# A helical minibinder against a RelE/ParE family toxin

The binder covered a surface near the N-terminus of a type II toxin-antitoxin system RelE/ParE family toxin from Gammaproteobacteria. That surface comprised a strand, a short loop and the helices that follow, with hydrophobic side chains lying among lysines and arginines.

Target sequence: MYKIELSTAAAKIYLRLPFSVRSQMDSRLQLLAQDPYARNNNIKLLTGEKGCYRLRVGDWRIIYEIVNDSLTIYVIKIGQRKEVYIHEDAPTDYLKK

Starting binder, 63 residues in three helices: QEEAERRLLRDMERRFDAGEEDPDELLEYYEREIERLGFPPAPAMMLAAVARALEADAKRRRQ

This is the structural model for those sequences.
Amino acid sequence: MYKIELSTAAAKIYLRLPFSVRSQMDSRLQLLAQDPYARNNNIKLLTGEKGCYRLRVGDWRIIYEIVNDSLTIYVIKIGQRKEVYIHEDAPTDYLKK
Amino acid sequence: QEEAERRLLRDMERRFDAGEEDPDELLEYYEREIERLGFPPAPAMMLAAVARALEADAKRRRQ
Repeated sequence: MYKIELSTAAAKIYLRLPFSVRSQMDSRLQLLAQDPYARNNNIKLLTGEKGCYRLRVGDWRIIYEIVNDSLTIYVIKIGQRKEVYIHEDAPTDYLKK
Repeated sequence: QEEAERRLLRDMERRFDAGEEDPDELLEYYEREIERLGFPPAPAMMLAAVARALEADAKRRRQ
């Protein structure tokens, strides 16, 4: 079973999540810790980042990396679709005009 | 119910933004309030991870 670690930013957001979202995220992260490589339609490998993944939970996204040497899932960022979209190579403002 | 949730989450934000926080005290408050309000508890592994992250940040800011 993998361990979960959080960045400071992710930890702060976690404590401010609506409780229904937090409960869903907890369930997803517990499953991820059991097998981070299991097939999951909510997981996407991010372009340009070695070992960086995106887990979708409703309108929320969790950006994490898998550190196999320490069996650790390091959660880099938690954000809503709009905020994470900018960091996932989403179209820029000039493309959306 | 939902109003109590919003109030707690705003309190967490305010306490964290105040810049004076002991991670252990902040998490104790969070756990106590979610229990008092009848919300599902956060898993121990998540709270431990939060505690480690906040403690590391607090140590860095003191330097």

Nothing was measured in the lab; the structures and the effect of every change were computed predictions.

Residues below belong to the binder unless marked as the target's. At the start, helices 1 and 2 gathered around target L15 and F19, and E13 formed a salt bridge with target R16. Helix 3 laid M45, M46, A49, V50 and A53 across a patch that included target I4, L6, Y14 and L29, while R52 reached the target's strand. Each mutant was made from the running best and compared with it.

## The face around target L15 and F19

The first mutant, E5V/E13D/A53S, had far weaker predicted binding than the starting design. V5 still touched target F19 but could not make the glutamate's hydrogen bond to its backbone, and L9 and Y30 lost contact with that ring. The shorter D13 kept the salt bridge to target R16 without the packing. S53 added hydrogen bonds to the backbone of target L6, S7 and T8, evidently too little to compensate, though no single change could be blamed.

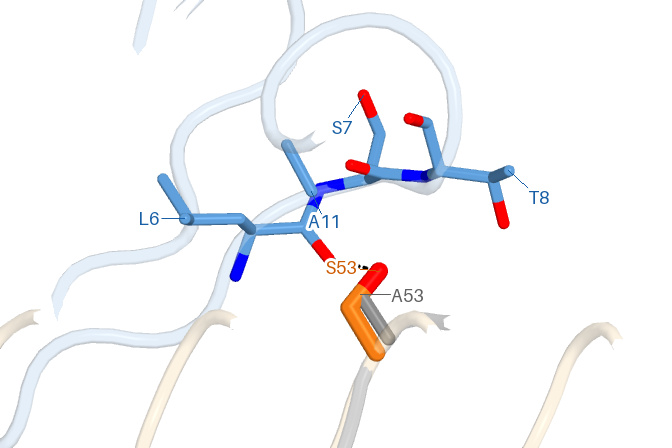
A53S beside target L6, S7, T8 and A11, with the old side chain in gray, the new one in orange and target residues in blue. Throughout, dashed lines are the polar contacts of just the one model drawn; the description keeps to bonds found in a majority of the models.

F16R/L26N/F39L left predicted binding about the same and was not kept. The new arginine lay against target K12, as the phenylalanine had, but brought positive charge close to target K12 and R16. Neither N26 nor L39 made steady contact. Meanwhile E5 traded target F19 for a salt bridge with target R22, and E2 took up the ring, which may have offset the losses.

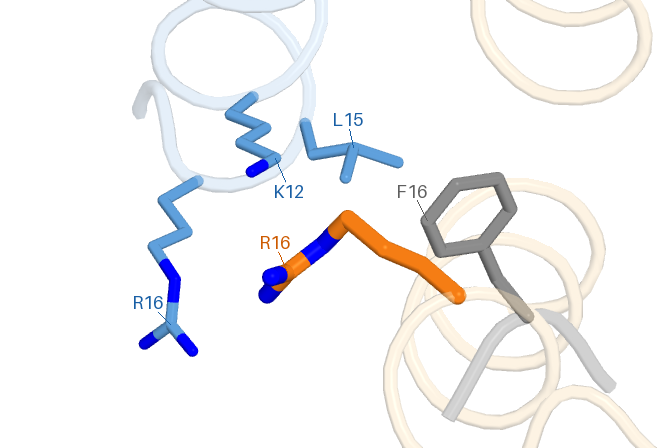
F16R with target K12, L15 and R16, the old binder overlaid on the new pose.

L8I outperformed the starting design in silico and became the running best. Isoleucine rested on target F19 just as leucine had, and the only new contact was between P40 and target S23. The branched side chain may have seated the binder a little differently, but the contacts offered little explanation.

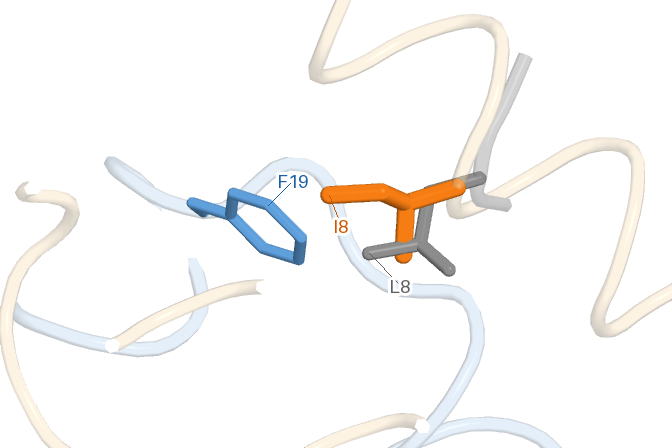
L8I next to target F19.

With E31L, predicted binding was much weaker. Neither side chain at this helix 2 position touched the target steadily, yet I8 and L9 came off target F19, and F16 gave up target L15 as L9 moved onto it. The effect looked indirect, perhaps a disturbance of how the binder's helices sat together.

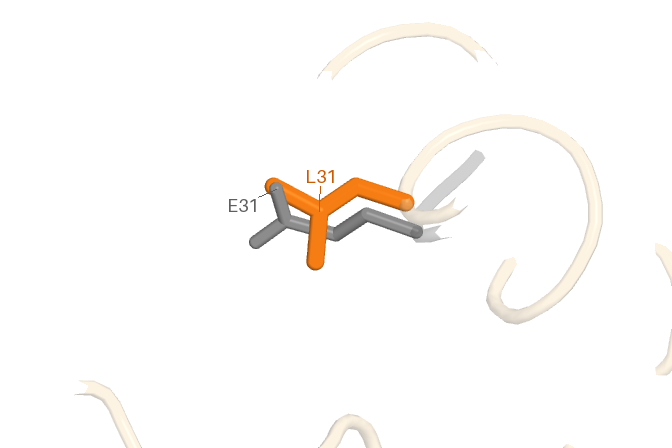
E31L, with no target residue close enough to be drawn.

I8E/E21D/Y30P underperformed by a wide margin in silico, and the complex could not be modelled with confidence. Previously I8 had packed against target F19, Y30 had covered target L15 and F19 and hydrogen-bonded to target R22, and E21 had made no steady contact. A charge at a hydrophobic contact and a proline within helix 2 were both plausible culprits, but they were not separated.

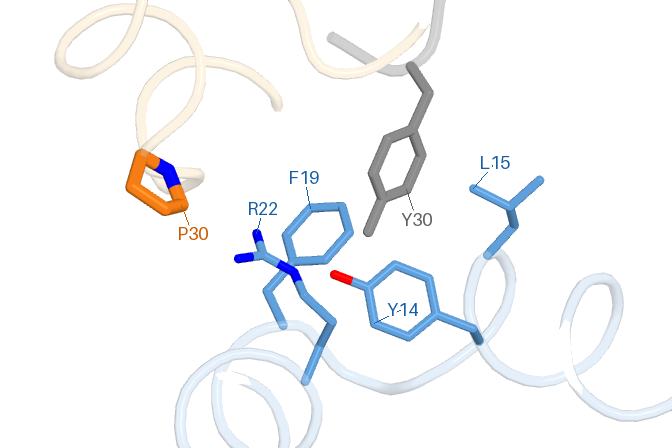
Y30P with target Y14, L15, F19 and R22, the mutant overlaid on the earlier design's pose.

Predicted binding fell sharply with F16K. In the running best, the phenylalanine lay across target K12, L15 and R16; lysine lost all that packing and placed a like charge near target K12. Y30 also lost its hydrogen bond to target R22. Charge alone seemed an incomplete explanation, since arginine had been tolerated here, albeit alongside other changes. The arginine had retained some packing, which may have mattered.

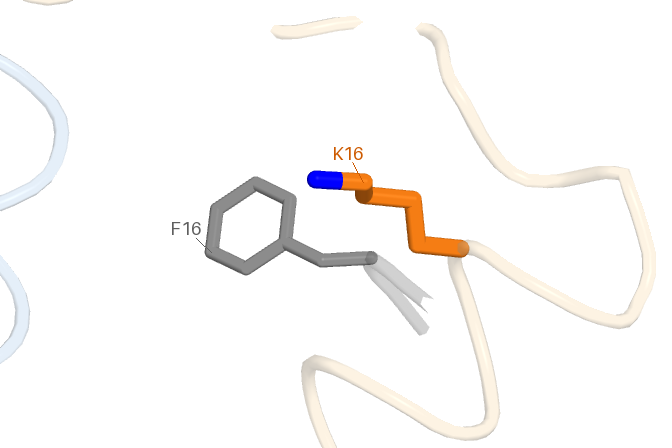
F16K, with the old binder overlaid on the new pose and no target residue near enough to show.

E5V, this time alone, gave far weaker predicted binding. Valine again touched target F19 without hydrogen-bonding to its backbone. I8 and L9 lost the ring, and M12 lost target L15. In this pose the glutamate probably helped to position helix 1, and valine is also a poorer helix former. The result suggested that E5V had contributed to the first mutant's decline.

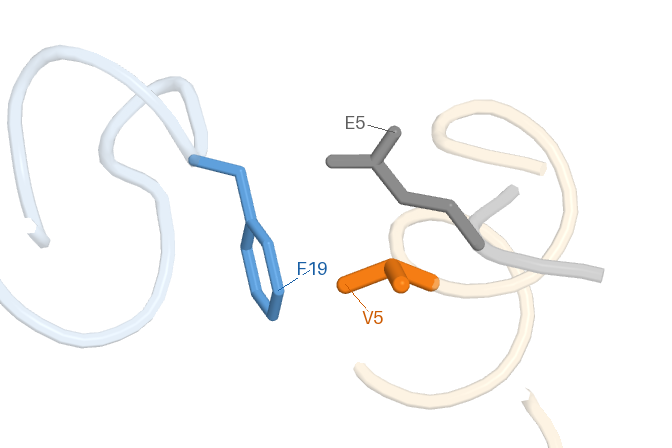
E5V beside target F19, the old binder overlaid on the new pose.

The mutant E21S/Y30F/F39Q underperformed the running best in silico. Without its hydroxyl, F30 could not hydrogen-bond to target R22, and it lay on target Y14 and L15 rather than L15 and F19. Q39 stayed against target F19, and position 21 remained clear of the interface. L37 gained the target's F19 ring while I8 and L9 lost it, a rearrangement that could not be assigned to any one change.

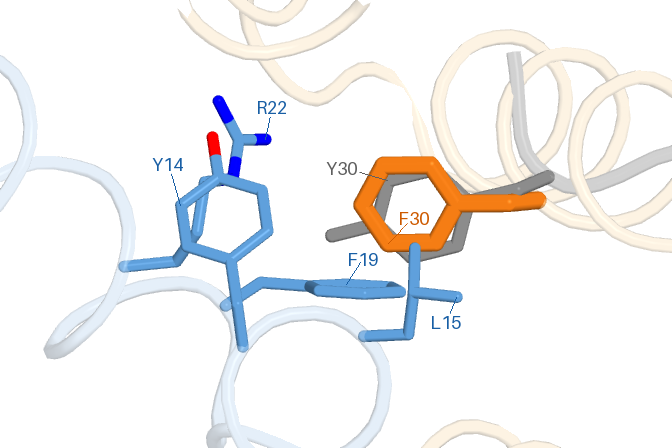
Y30F among target Y14, L15, F19 and R22.

## The target's strand and helical edge

R52A weakened predicted binding. The arginine had formed a hydrogen bond with the backbone of target I4 and a salt bridge with target E5, and alanine could reach neither. The neighbouring A53 also lost its contact with target L6. A long, positive side chain appeared well suited to this spot, where an exposed strand backbone lay beside an acidic residue.

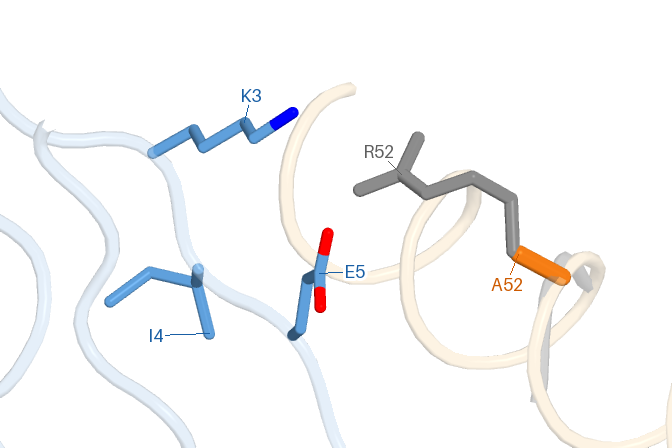
R52A facing target K3, I4 and E5.

L9A also underperformed in silico. Leucine had spanned target R16, L17 and F19, whereas alanine reached only target R16. The hydrogen bonds from E5 to the target F19 backbone and from Y30 to target R22 disappeared too. The leucine's bulk probably both covered hydrophobic surface and steadied the polar contacts nearby.

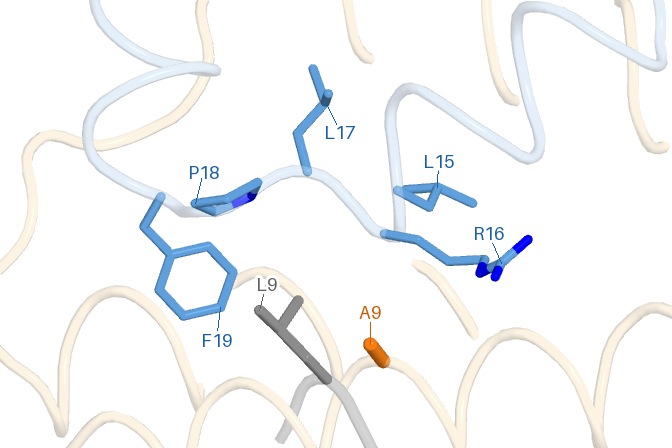
L9A alongside target L15, R16, L17, P18 and F19.

## The binder's periphery and helix 2

Predicted binding was stronger for D22E/E28R/A48S, which became the running best with L8I retained. None of these positions contacted the target steadily before or after. Elsewhere, E31 gained a salt bridge with target R22, F39 met target S20 and M45 met target A33, while L27 and Y30 left target L15 and F16 left target K12. The benefit was presumably indirect, through the binder's shape or charge distribution, and belonged to the set as a whole.

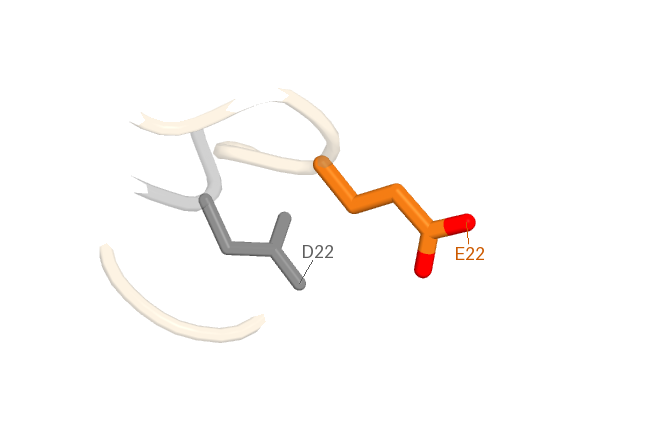
D22E, with the old binder overlaid on the new pose and no target residue within drawing distance.

I34R brought a large drop in predicted binding. Isoleucine had simply packed against target F19. Arginine kept that contact and added hydrogen bonds to the target F19 backbone and target S23, but it put a positive charge beside target R22. P40 lost its backbone hydrogen bond to that same target arginine. Repulsion and the disturbed loop contact may have outweighed the new bonds.

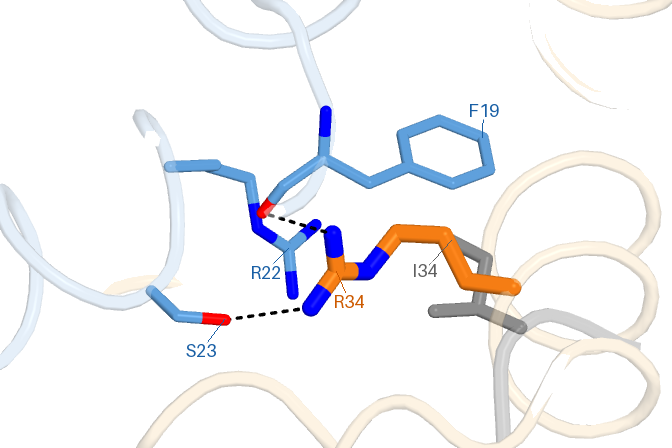
I34R against target F19, R22 and S23.

## The hydrophobic contacts of helices 1 to 3

V50L made no real difference to predicted binding, so valine stayed. Leucine extended the valine's contacts with target Y14 and L15 to include target L6 and A11, and D17 gained a salt bridge with target K12. However, I8 left target F19, and the salt bridges from E31 to target R22 and from D57 to target K12 were lost. The site seemed to have room for either aliphatic side chain.

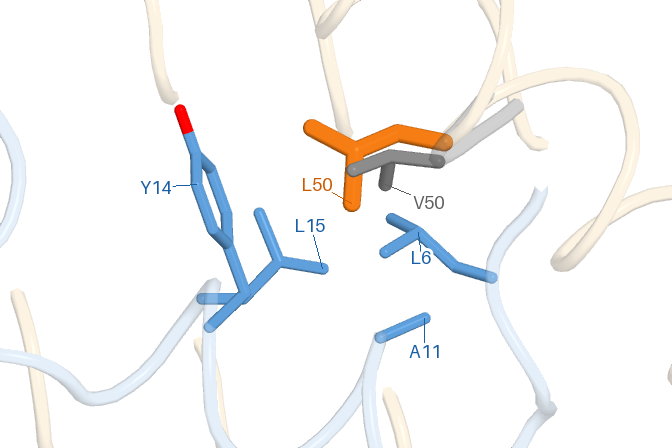
V50L surrounded by target L6, A11, Y14 and L15.

F16I/P43A/R60H fell far below the running best in silico. I16 touched target K12 instead of target L15, and H60 lost the arginine's hydrogen bond to target T8. Proline 43 had packed against target D26 and Q30, whereas alanine only grazed target D26. The pose shifted as well, bringing E5 and L9 to target R22. This mutant alone could not show which change was costly.

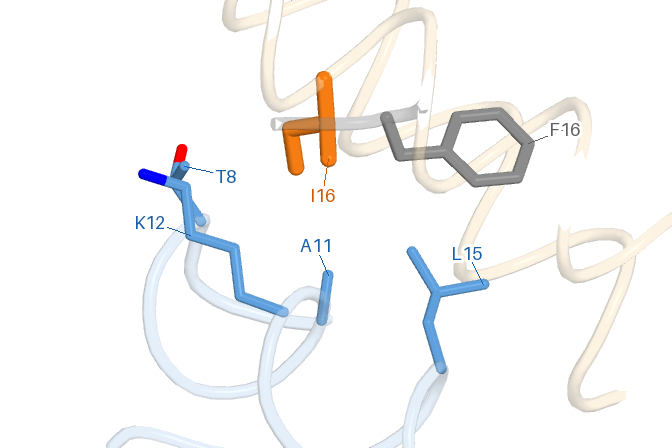
F16I near target T8, A11, K12 and L15.

With I34V, the binder underperformed in silico. Valine still touched target F19, but I8 lost that ring, E31 lost its salt bridge to target R22 and M45 lost target A33. New contacts from L27 and Y30 to target L15 did not make up the difference. Together with I34R, this suggested that the position preferred an uncharged side chain of about isoleucine's size.

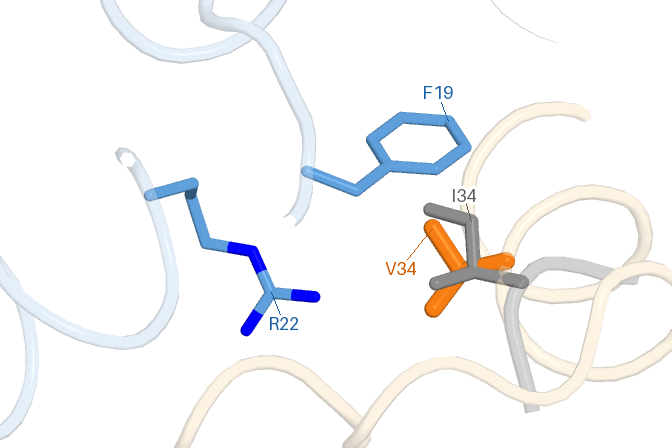
I34V beside target F19 and R22.

## The surface near target R22, D26 and Q30

P43A by itself strengthened predicted binding and was carried forward as the running best. The proline's packing against target D26 and Q30 again gave way to a glancing contact with target D26, and the pose shifted. E2 moved onto target F19 as I8 left it, and L9 left target R16. E5 exchanged its backbone hydrogen bond for a salt bridge with target R22, despite approaching the like-charged target D26. Removing the rigid ring may have let the binder settle differently. The earlier loss with F16I/P43A/R60H therefore probably involved F16I, R60H or both.

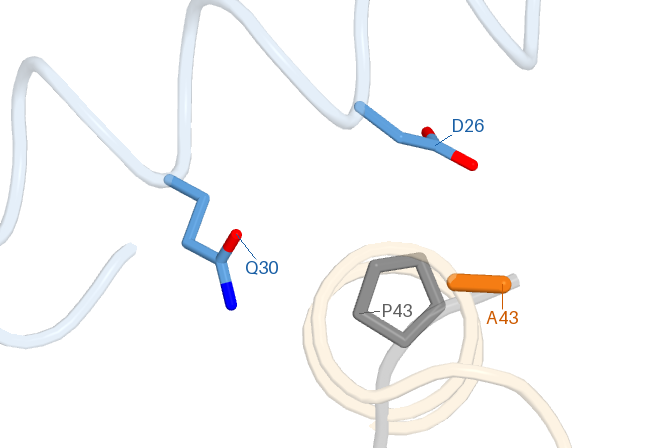
P43A opposite target D26 and Q30.

For E5G/P41G/D57S, predicted binding was essentially unchanged, and the mutant was not kept. G5 gave up the packing on target F19 and the salt bridge to target R22, but also removed the negative charge near target D26, so the effects may have cancelled. Position 41 still only brushed target Q30, and S57 lay against target T8 as the aspartate had. The glutamate seemed less important here than in the earlier pose, although the accompanying changes left that uncertain.

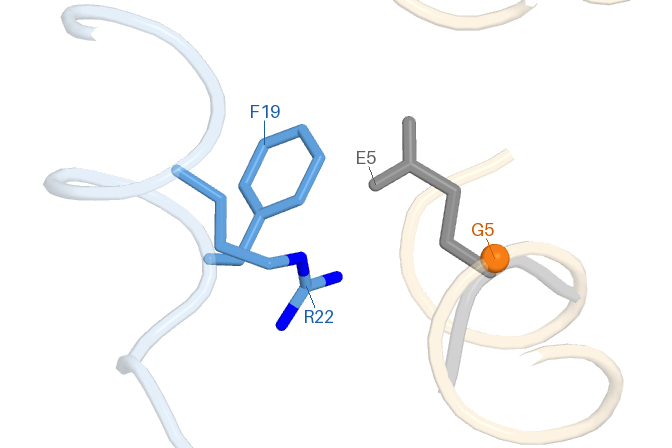
E5G near target F19 and R22.

## What the target's surface favored

The best design overall carried L8I/D22E/E28R/P43A/A48S. It far outperformed the starting design in silico, and its interface was predicted with confidence.

Final sequence: QEEAERRILRDMERRFDAGEEEPDELLRYYEREIERLGFPPAAAMMLSAVARALEADAKRRRQ

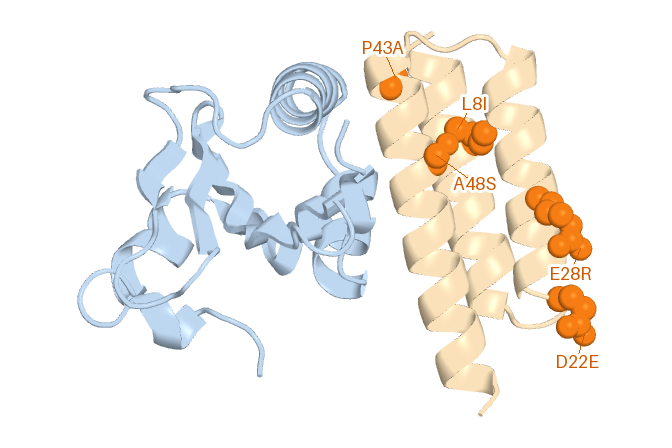
The final complex, with the target in pale blue, the binder in pale orange and side chains that differ from the start as orange spheres.

The predictions favored a nonpolar face on helix 3, with M45, M46, A49, V50 and A53 covering target I4, L6, Y14 and L29. Most of that face was not varied, though position 50 accepted leucine as well as valine. A long, positive residue was preferred at 52, to meet the target I4 backbone and target E5. Alanine was favored over proline at 43, and R60 hydrogen-bonded to target T8 at the helix's far end.

On helix 1, the predictions favored leucine over alanine at 9, which finally lay against target L15 and R22. Acidic residues at 5, 13 and 17 paired with target R22, R16 and K12, while E2 and E5 covered target F19. Isoleucine at 8 and 34, phenylalanine at 16 and glutamate at 31 were favored in earlier poses, although none was among the final design's main contacts.

The changes to avoid, by these predictions, were lysine at 16 and arginine at 34 beside the target's basic residues, valine at 5, leucine at 31, and shortening L9, I34 or R52. Extra contacts did not reliably mean stronger predicted binding, and the gains came from subtle or peripheral changes that appeared to adjust how the whole binder sat on the toxin.